Student: The target is large ribosomal subunit protein bL12 from Vesicomyosocius okutanii subsp. Calyptogena okutanii.

Target sequence: MAKLTNEDILNAIADMSVIDVVELVSAMEEKFGVSATAVTPVAVVADVDNTVVEKDEFDIMLTSFGEKKVAVIKAVRSITGLGLKESKDMVESAPVVIKESASKIEAEDIERQLKEVGASVELK

Starting minibinder: SNRAEAVDEALLAPALALIDLAELLLPKKDAEEVQKFIDREYDESSNFAYNNPKLVEDEKVVEKLISSMTGRILSKIAEKLQ

This is the structural model for those sequences.
Amino acid sequence: MAKLTNEDILNAIADMSVIDVVELVSAMEEKFGVSATAVTPVAVVADVDNTVVEKDEFDIMLTSFGEKKVAVIKAVRSITGLGLKESKDMVESAPVVIKESASKIEAEDIERQLKEVGASVELK
Amino acid sequence: SNRAEAVDEALLAPALALIDLAELLLPKKDAEEVQKFIDREYDESSNFAYNNPKLVEDEKVVEKLISSMTGRILSKIAEKLQ
């Protein structure tokens, strides 16, 4: 028996402020236990042993943001630590180098994240 | 201008959060479709702010712009849940 219709949800949400929406998303992530905060590179970052290949610093070039620009902005903001405006400007300026001198492990992880959201990326 | 940029950031923040909501609530295929819808709705609202700098000086206009964008996106998410 469905007690909550789509229309009830829509009515409750229609007047939500920006902050209310963000809080709702956070609460749902916590309730379901997984979420955006759960995924960090697990395997750790911590230890790049001294077996890291000598070269190896890579520049990561975002060549295109694809069809999901806002999702790519989200990923770039997480990767670069830049503010929202700066991340948007960077993504809209593609092709652009979004990070310089990343280790191979870091660069490959970033490449994977960006390709998964639909972006095109090169390591140089 | 500075005002349109501030409004643009105020639009972008909830758009980012709604991507997370769509991924949480919907199967991957539907979430991807909603993400493309979010992209379009955000771009239209952002363009409104840049094309109408006098209008967005009124805080009530900005609040309506943001709530209308977020409402349309949430309606799309609710549509997919049904």

Tutor: All structures and outcomes here are computed rather than measured, so real binding may differ.

Student: What does Ile19Ala do to the binder?

Tutor: Predicted binding is weaker. Ile19, in the binder's first helix, rests against the target's Val70 and Ala71. Alanine makes no lasting contact, and the binder adopts a different pose. The larger hydrophobic side chain probably helps seat the helix.

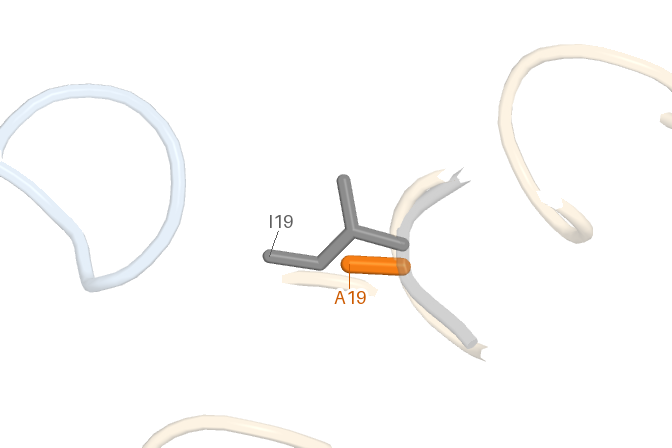
Ile19Ala, with no target residue near enough to draw; close-ups show old side chains in gray, new ones in orange and target residues in blue. Only one of the repeated predictions is pictured each time, with dashes for its possible hydrogen bonds; a bond that most other predictions lack is treated as absent in the text.

Student: And Leu12Glu/Ala17Gly/Ser67Gly?

Tutor: This design is a far poorer predicted binder. Leu12, also in the first helix, nestles among the target's Val70, Ile73, Leu84 and Lys88. Glutamate keeps only Val70, both glycines lose faint contacts, and the pose changes. A charge in that greasy patch is a plausible cause, but glycines can also loosen helices, so no single swap can be blamed.

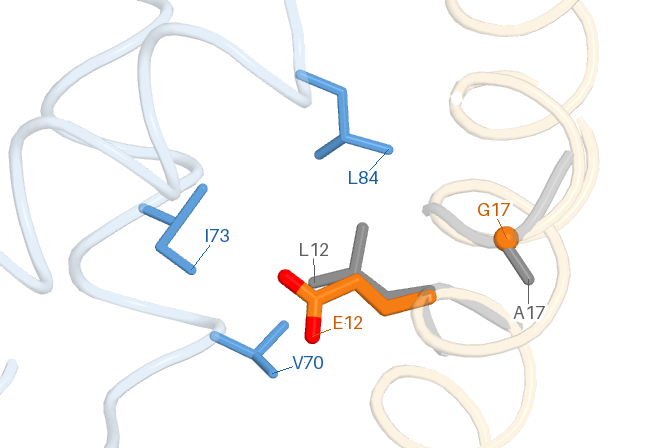
Leu12Glu and Ala17Gly, with target residues Val70, Ile73 and Leu84.

Student: What about Leu16Tyr, a helical turn further along?

Tutor: It is predicted to be damaging. Leucine touches the target's Val70, Lys74 and Leu84. In a different pose, tyrosine meets Ile73, Leu84 and Lys88 and hydrogen-bonds to the Leu84 backbone. The ring may be too bulky for the original fit, and the new bond apparently does not compensate.

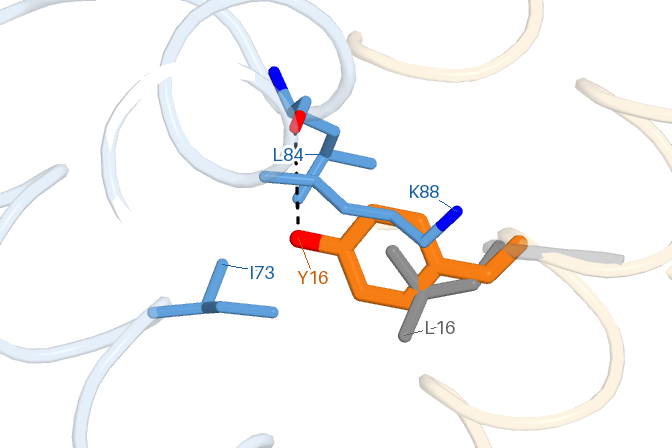
Leu16Tyr, with target residues Ile73, Leu84 and Lys88.

Student: How does Leu25Pro fare?

Tutor: It is predicted to be tolerated. This first-helix leucine loses its contact with the target's Met28, and the pose shifts, with the binder's Asp8 trading its salt bridge from target Lys88 to Lys74. The Met28 contact seems dispensable, but with no gain, the starting design stays the best so far.

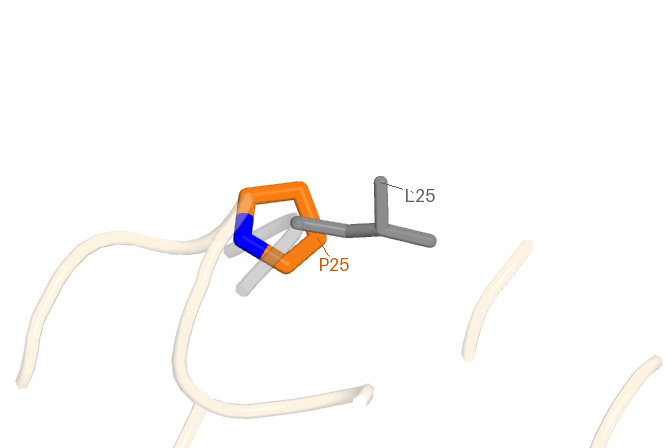
Leu25Pro, with no target residue near enough to draw.

Student: What happens with Tyr42Phe?

Tutor: The swap is predicted to destabilize the complex. Tyr42, in the second helix, lies against the target's Val70, whereas phenylalanine meets Leu84 in a different pose. Only a hydroxyl is removed, and it has no evident hydrogen bond to the target, so the contacts leave the cause unclear.

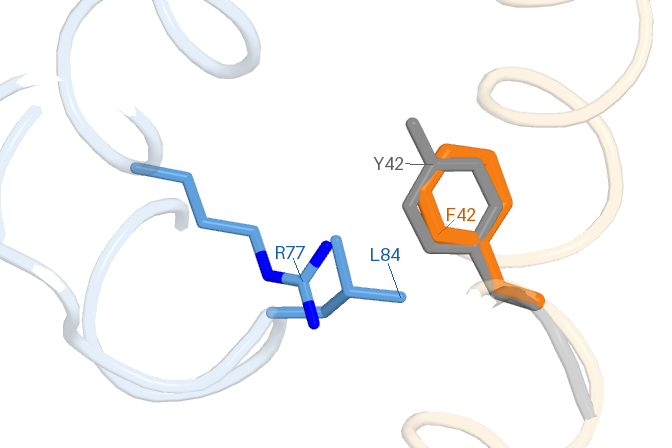
Tyr42Phe, with target residues Arg77 and Leu84.

Student: And Leu24Ala?

Tutor: Predicted binding is essentially unchanged. Leu24, in the first helix, only grazes the target's Met28 and Phe32, while alanine touches Val34. This position appears to contribute little, and the swap is not kept.

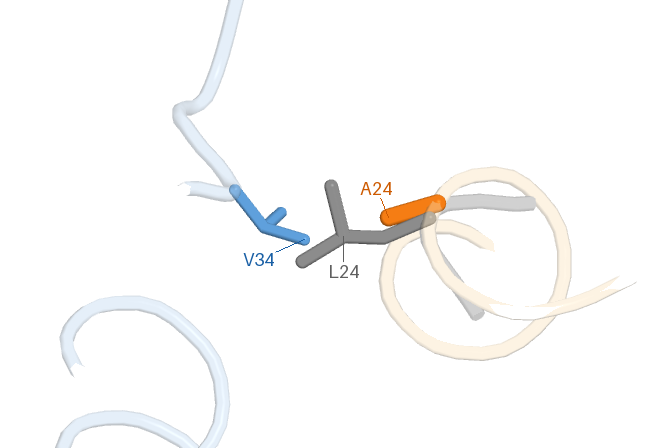
Leu24Ala, with target residue Val34.

Student: What does Asp20Phe do?

Tutor: It is predicted to be harmful. Asp20, in the first helix, forms a salt bridge with the target's Lys74. Phenylalanine finds no stable partner, the pose shifts, and the binder's Asp8 leaves target Lys88 for Lys74. That suggests the lysine is best met by a negative charge.

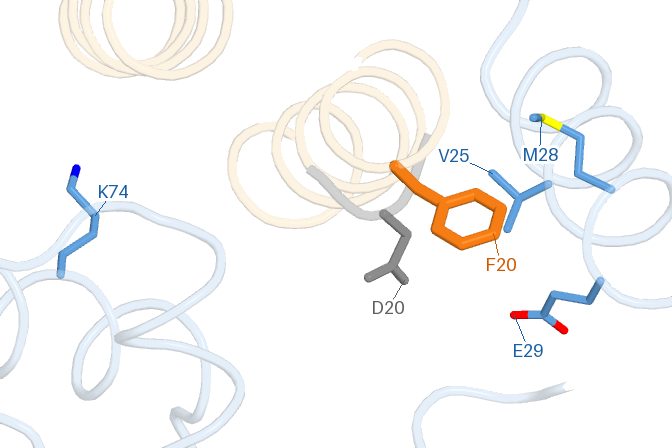
Asp20Phe, with target residues Val25, Met28, Glu29 and Lys74.

Student: What about Leu16Ile?

Tutor: This is a better predicted binder, and it becomes the best design so far. Isoleucine keeps leucine's contact with the target's Lys74 but drops Val70 and Leu84, so extra contact cannot explain the gain. Perhaps its compact, branched shape lets the helix settle more comfortably than leucine or tyrosine does.

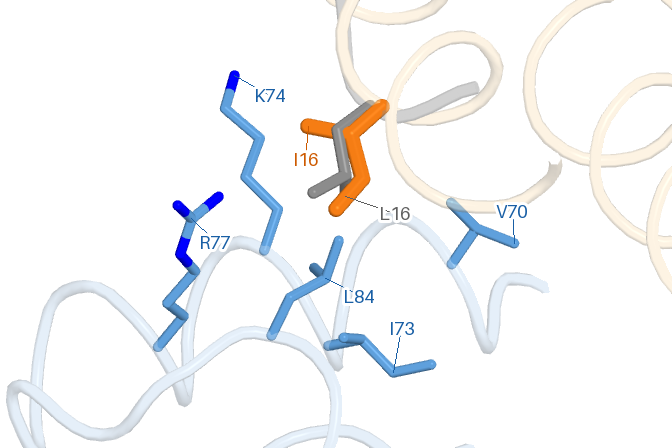
Leu16Ile, with target residues Val70, Ile73, Lys74, Arg77 and Leu84.

Student: With Ile16 in place, how does Asp39Phe fare?

Tutor: Predicted binding is much weaker. Asp39, in the second helix, touches the target's Lys68 and Lys69 and hydrogen-bonds to the backbone of Lys69 and Val70, where a loop runs into a helix. Phenylalanine touches Glu67 and Lys69 but makes neither bond. Backbone amides at a helix start need acceptors, which its ring cannot supply, and that likely explains the loss.

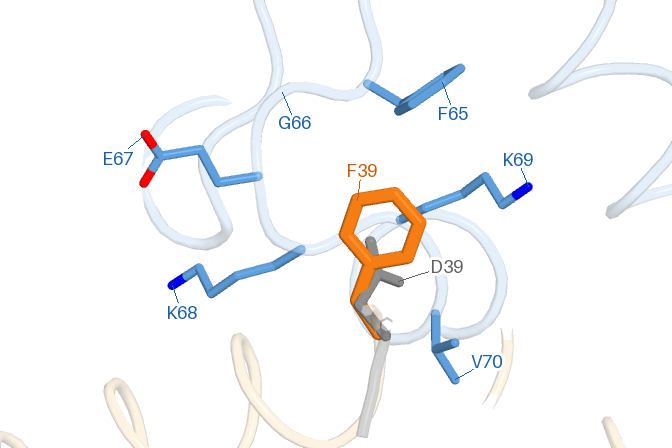
Asp39Phe, with the target stretch from Phe65 to Val70.

Student: And Glu9Gln/Pro14Ile/Gln35Glu?

Tutor: Together they are predicted to be advantageous, giving a new best design so far. In the first helix, position 9 still just brushes the target's Leu84 and Lys85, while Ile14 reaches Val18, where proline had no steady contact in the preceding best design. In the second helix, a glancing Gln35 contact becomes a Glu35 salt bridge with target Lys68, as the binder's Glu32 loses its own. The binder's Glu5 also gains a bridge to target Lys85. Charge pairing may help, and so may removing a helical proline, but no swap is isolated.

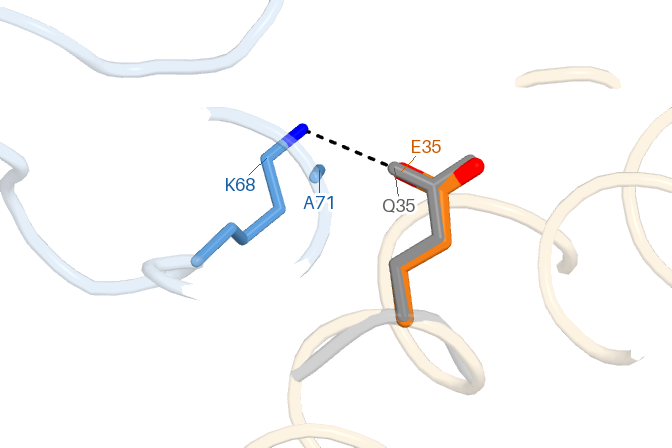
Gln35Glu, with target residues Lys68 and Ala71.

Student: Building on that design, what does Leu12Met do?

Tutor: It is predicted to be very damaging. Methionine touches the same target residues as leucine, Val70, Ile73, Leu84 and Lys88, so the contacts do not explain the drop. Possibly a flexible, unbranched chain fills this patch less snugly.

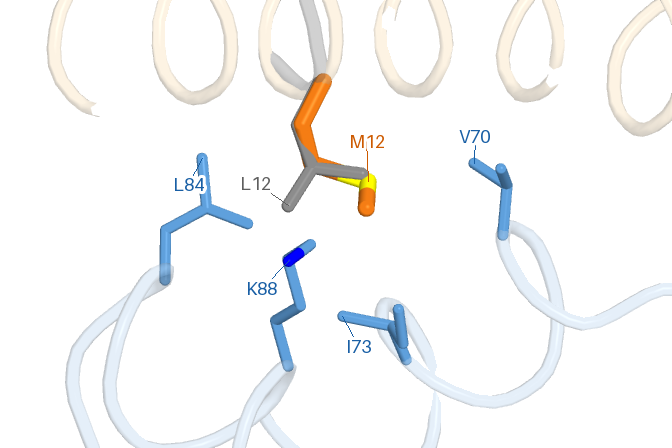
Leu12Met, with target residues Val70, Ile73, Leu84 and Lys88.

Student: What about Asp39Met?

Tutor: That design is a much poorer predicted binder. Aspartate bonds to the backbone of the target's Lys69 and Val70, but with methionine no reliable pose emerges, so its contacts cannot be described. Like phenylalanine, it is larger and lacks a side-chain oxygen, which may be the shared problem.

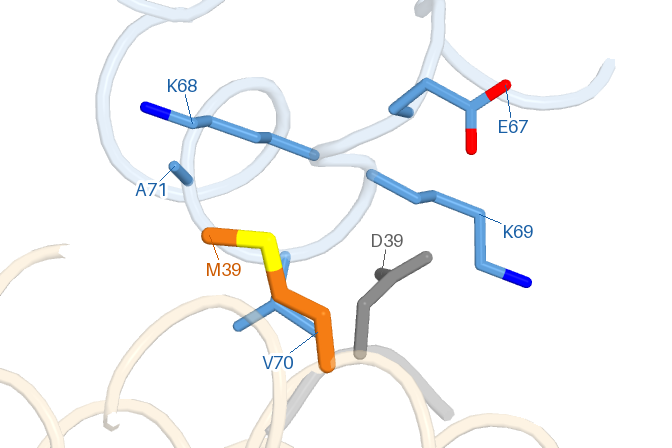
Asp39Met, with the target stretch from Glu67 to Ala71.

Student: How does Leu12Val/Leu21Gln/Ala78Ser turn out?

Tutor: The combination is predicted to destabilize the complex greatly. The shorter Val12 keeps the target's Ile73 and Lys88 but loses Val70 and Leu84. Gln21, also in the first helix, gives up leucine's contact with target Val25, and Ser78, in the fourth, loses a faint one with Asn6. An underfilled patch at position 12 is a reasonable suspect, though the other swaps may contribute.

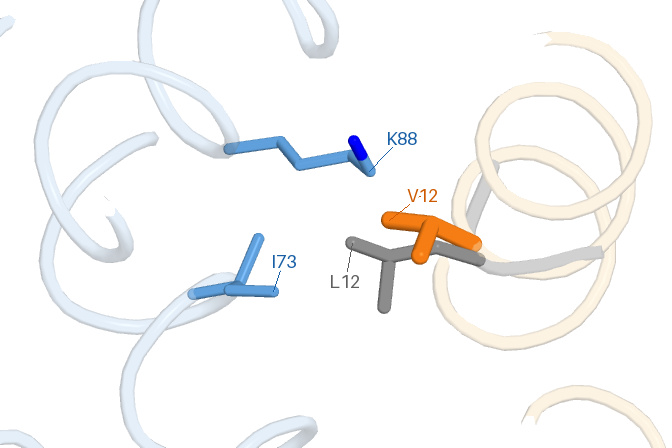
Leu12Val, with target residues Ile73 and Lys88.

Student: And Lys36Pro?

Tutor: It is predicted to be very harmful. Lys36 lies against the target's Glu67 and Lys68 and forms a salt bridge with Glu67. Proline holds neither contact, and the pose changes. Besides removing the charge, it may distort the binder's second helix, and these effects cannot be separated.

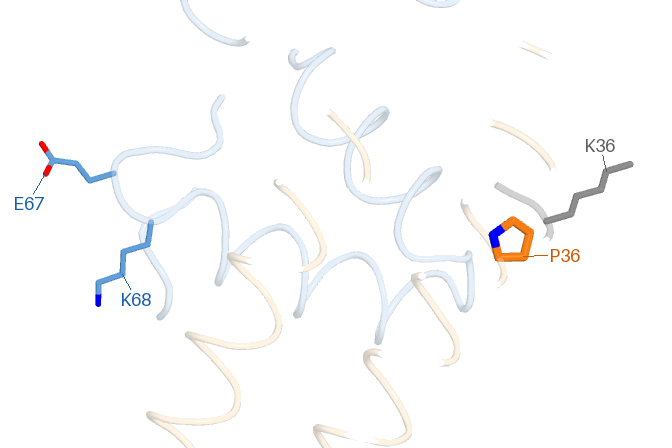
Lys36Pro, with target residues Glu67 and Lys68.

Student: What happens with Asp39Ser?

Tutor: It is predicted to be helpful, and this is now the best design so far. Serine keeps the contact with the target's Lys68 and the hydrogen bonds to the Lys69 and Val70 backbone, though it no longer lies against Lys69. The binder's Ala15 now touches target Val70, while its Glu23 loses a bridge to Lys74 and its Asp43 sits near the like-charged Glu92. Taken with aspartate, phenylalanine and methionine, this suggests the site needs a small hydrogen-bonding group, with charge optional.

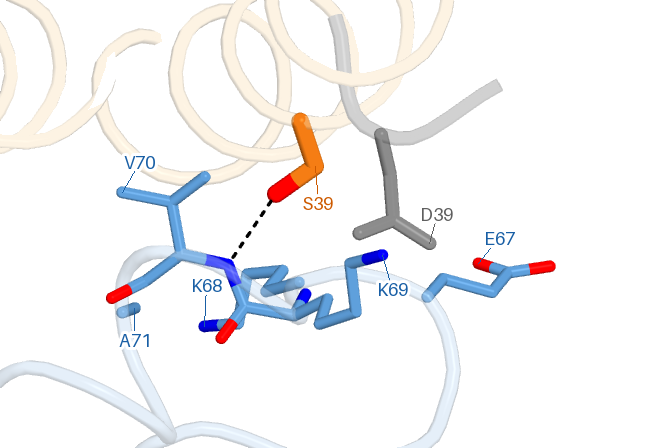
Asp39Ser, with the target stretch from Glu67 to Ala71.

Student: With Ser39 kept, what about Glu5Asp/Ala15Met/Tyr42Trp?

Tutor: Predicted binding is far weaker. Beforehand, Glu5 pairs with the target's Lys85, and Ala15 and Tyr42 flank its Val70. Afterwards there is no trustworthy pose. Two larger side chains might crowd Val70, or the shorter acid might miss its lysine, but the cause remains open.

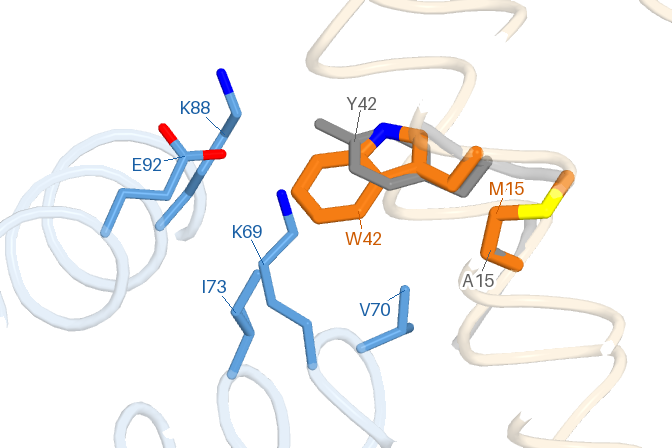
Tyr42Trp and Ala15Met laid onto the earlier pose, with target residues Lys69, Val70, Ile73, Lys88 and Glu92.

Student: And Lys28Leu/Ile38Ala/Ile66Val?

Tutor: This is a poorer predicted binder. In the second helix, Leu28 loses lysine's slight contact with the target's Glu116, and Ala38 grazes Val70. Val66, in the fourth, touches target Val21. Neither isoleucine had a steady target contact, so the interface explains little. Trimming both may weaken the binder's own core.

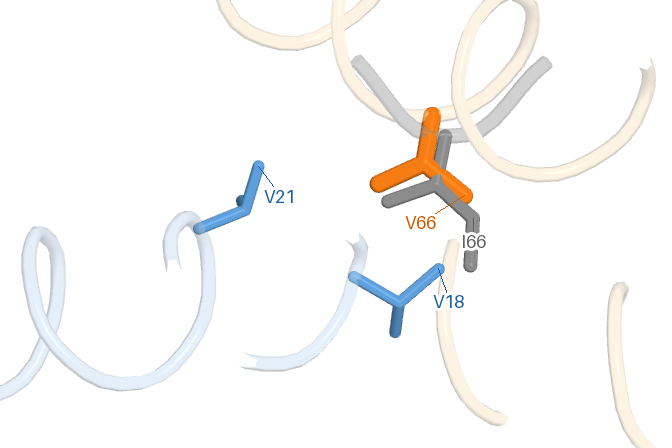
Ile66Val, with target residues Val18 and Val21.

Student: Which design is best overall?

Tutor: The one carrying Glu9Gln/Pro14Ile/Leu16Ile/Gln35Glu/Asp39Ser. It is a far better predicted binder than the start, and its interface is modelled with confidence.

Final sequence: SNRAEAVDQALLAIAIALIDLAELLLPKKDAEEVEKFISREYDESSNFAYNNPKLVEDEKVVEKLISSMTGRILSKIAEKLQ

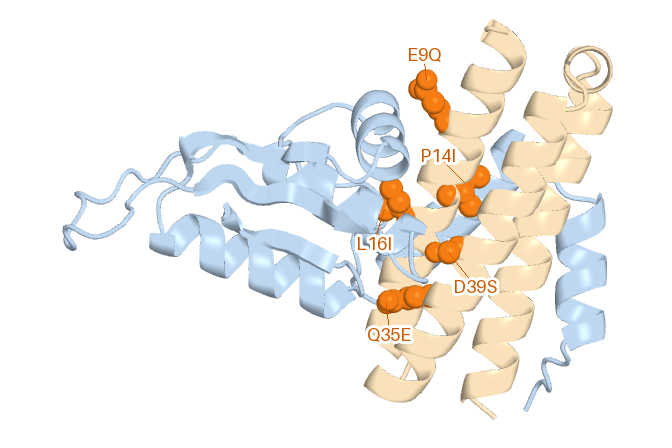
The whole final complex, with the target pale blue, the binder pale orange and the side chains that differ from the start as orange spheres.

Student: So what does this target want from a binder?

Tutor: The predictions favor two helices that cover a hydrophobic patch around the target's Val70, Ile73 and Leu84. On the binder, that means leucine at 12, isoleucine at 16 and 19, and tyrosine at 42. Position 39 does best with a small side chain that can hydrogen-bond to the target backbone, serine ahead of aspartate.

Around this center, the favored design matches the target's charges. The binder's Glu5, Asp8, Asp20, Glu35 and Asp43 pair with target Lys85, Lys88, Lys74, Lys68 and Lys69 respectively, and its Lys36 pairs with target Glu67. Of these, only positions 20 and 36 are changed alone, and both replacements weaken predicted binding. Binder positions 24 and 25 look more forgiving.

The predictions argue against large nonpolar side chains at 39, aromatic rings at 16 or 20, alanine at 19 and proline at 36. They also discourage even mild-looking swaps such as Leu12Met and Tyr42Phe.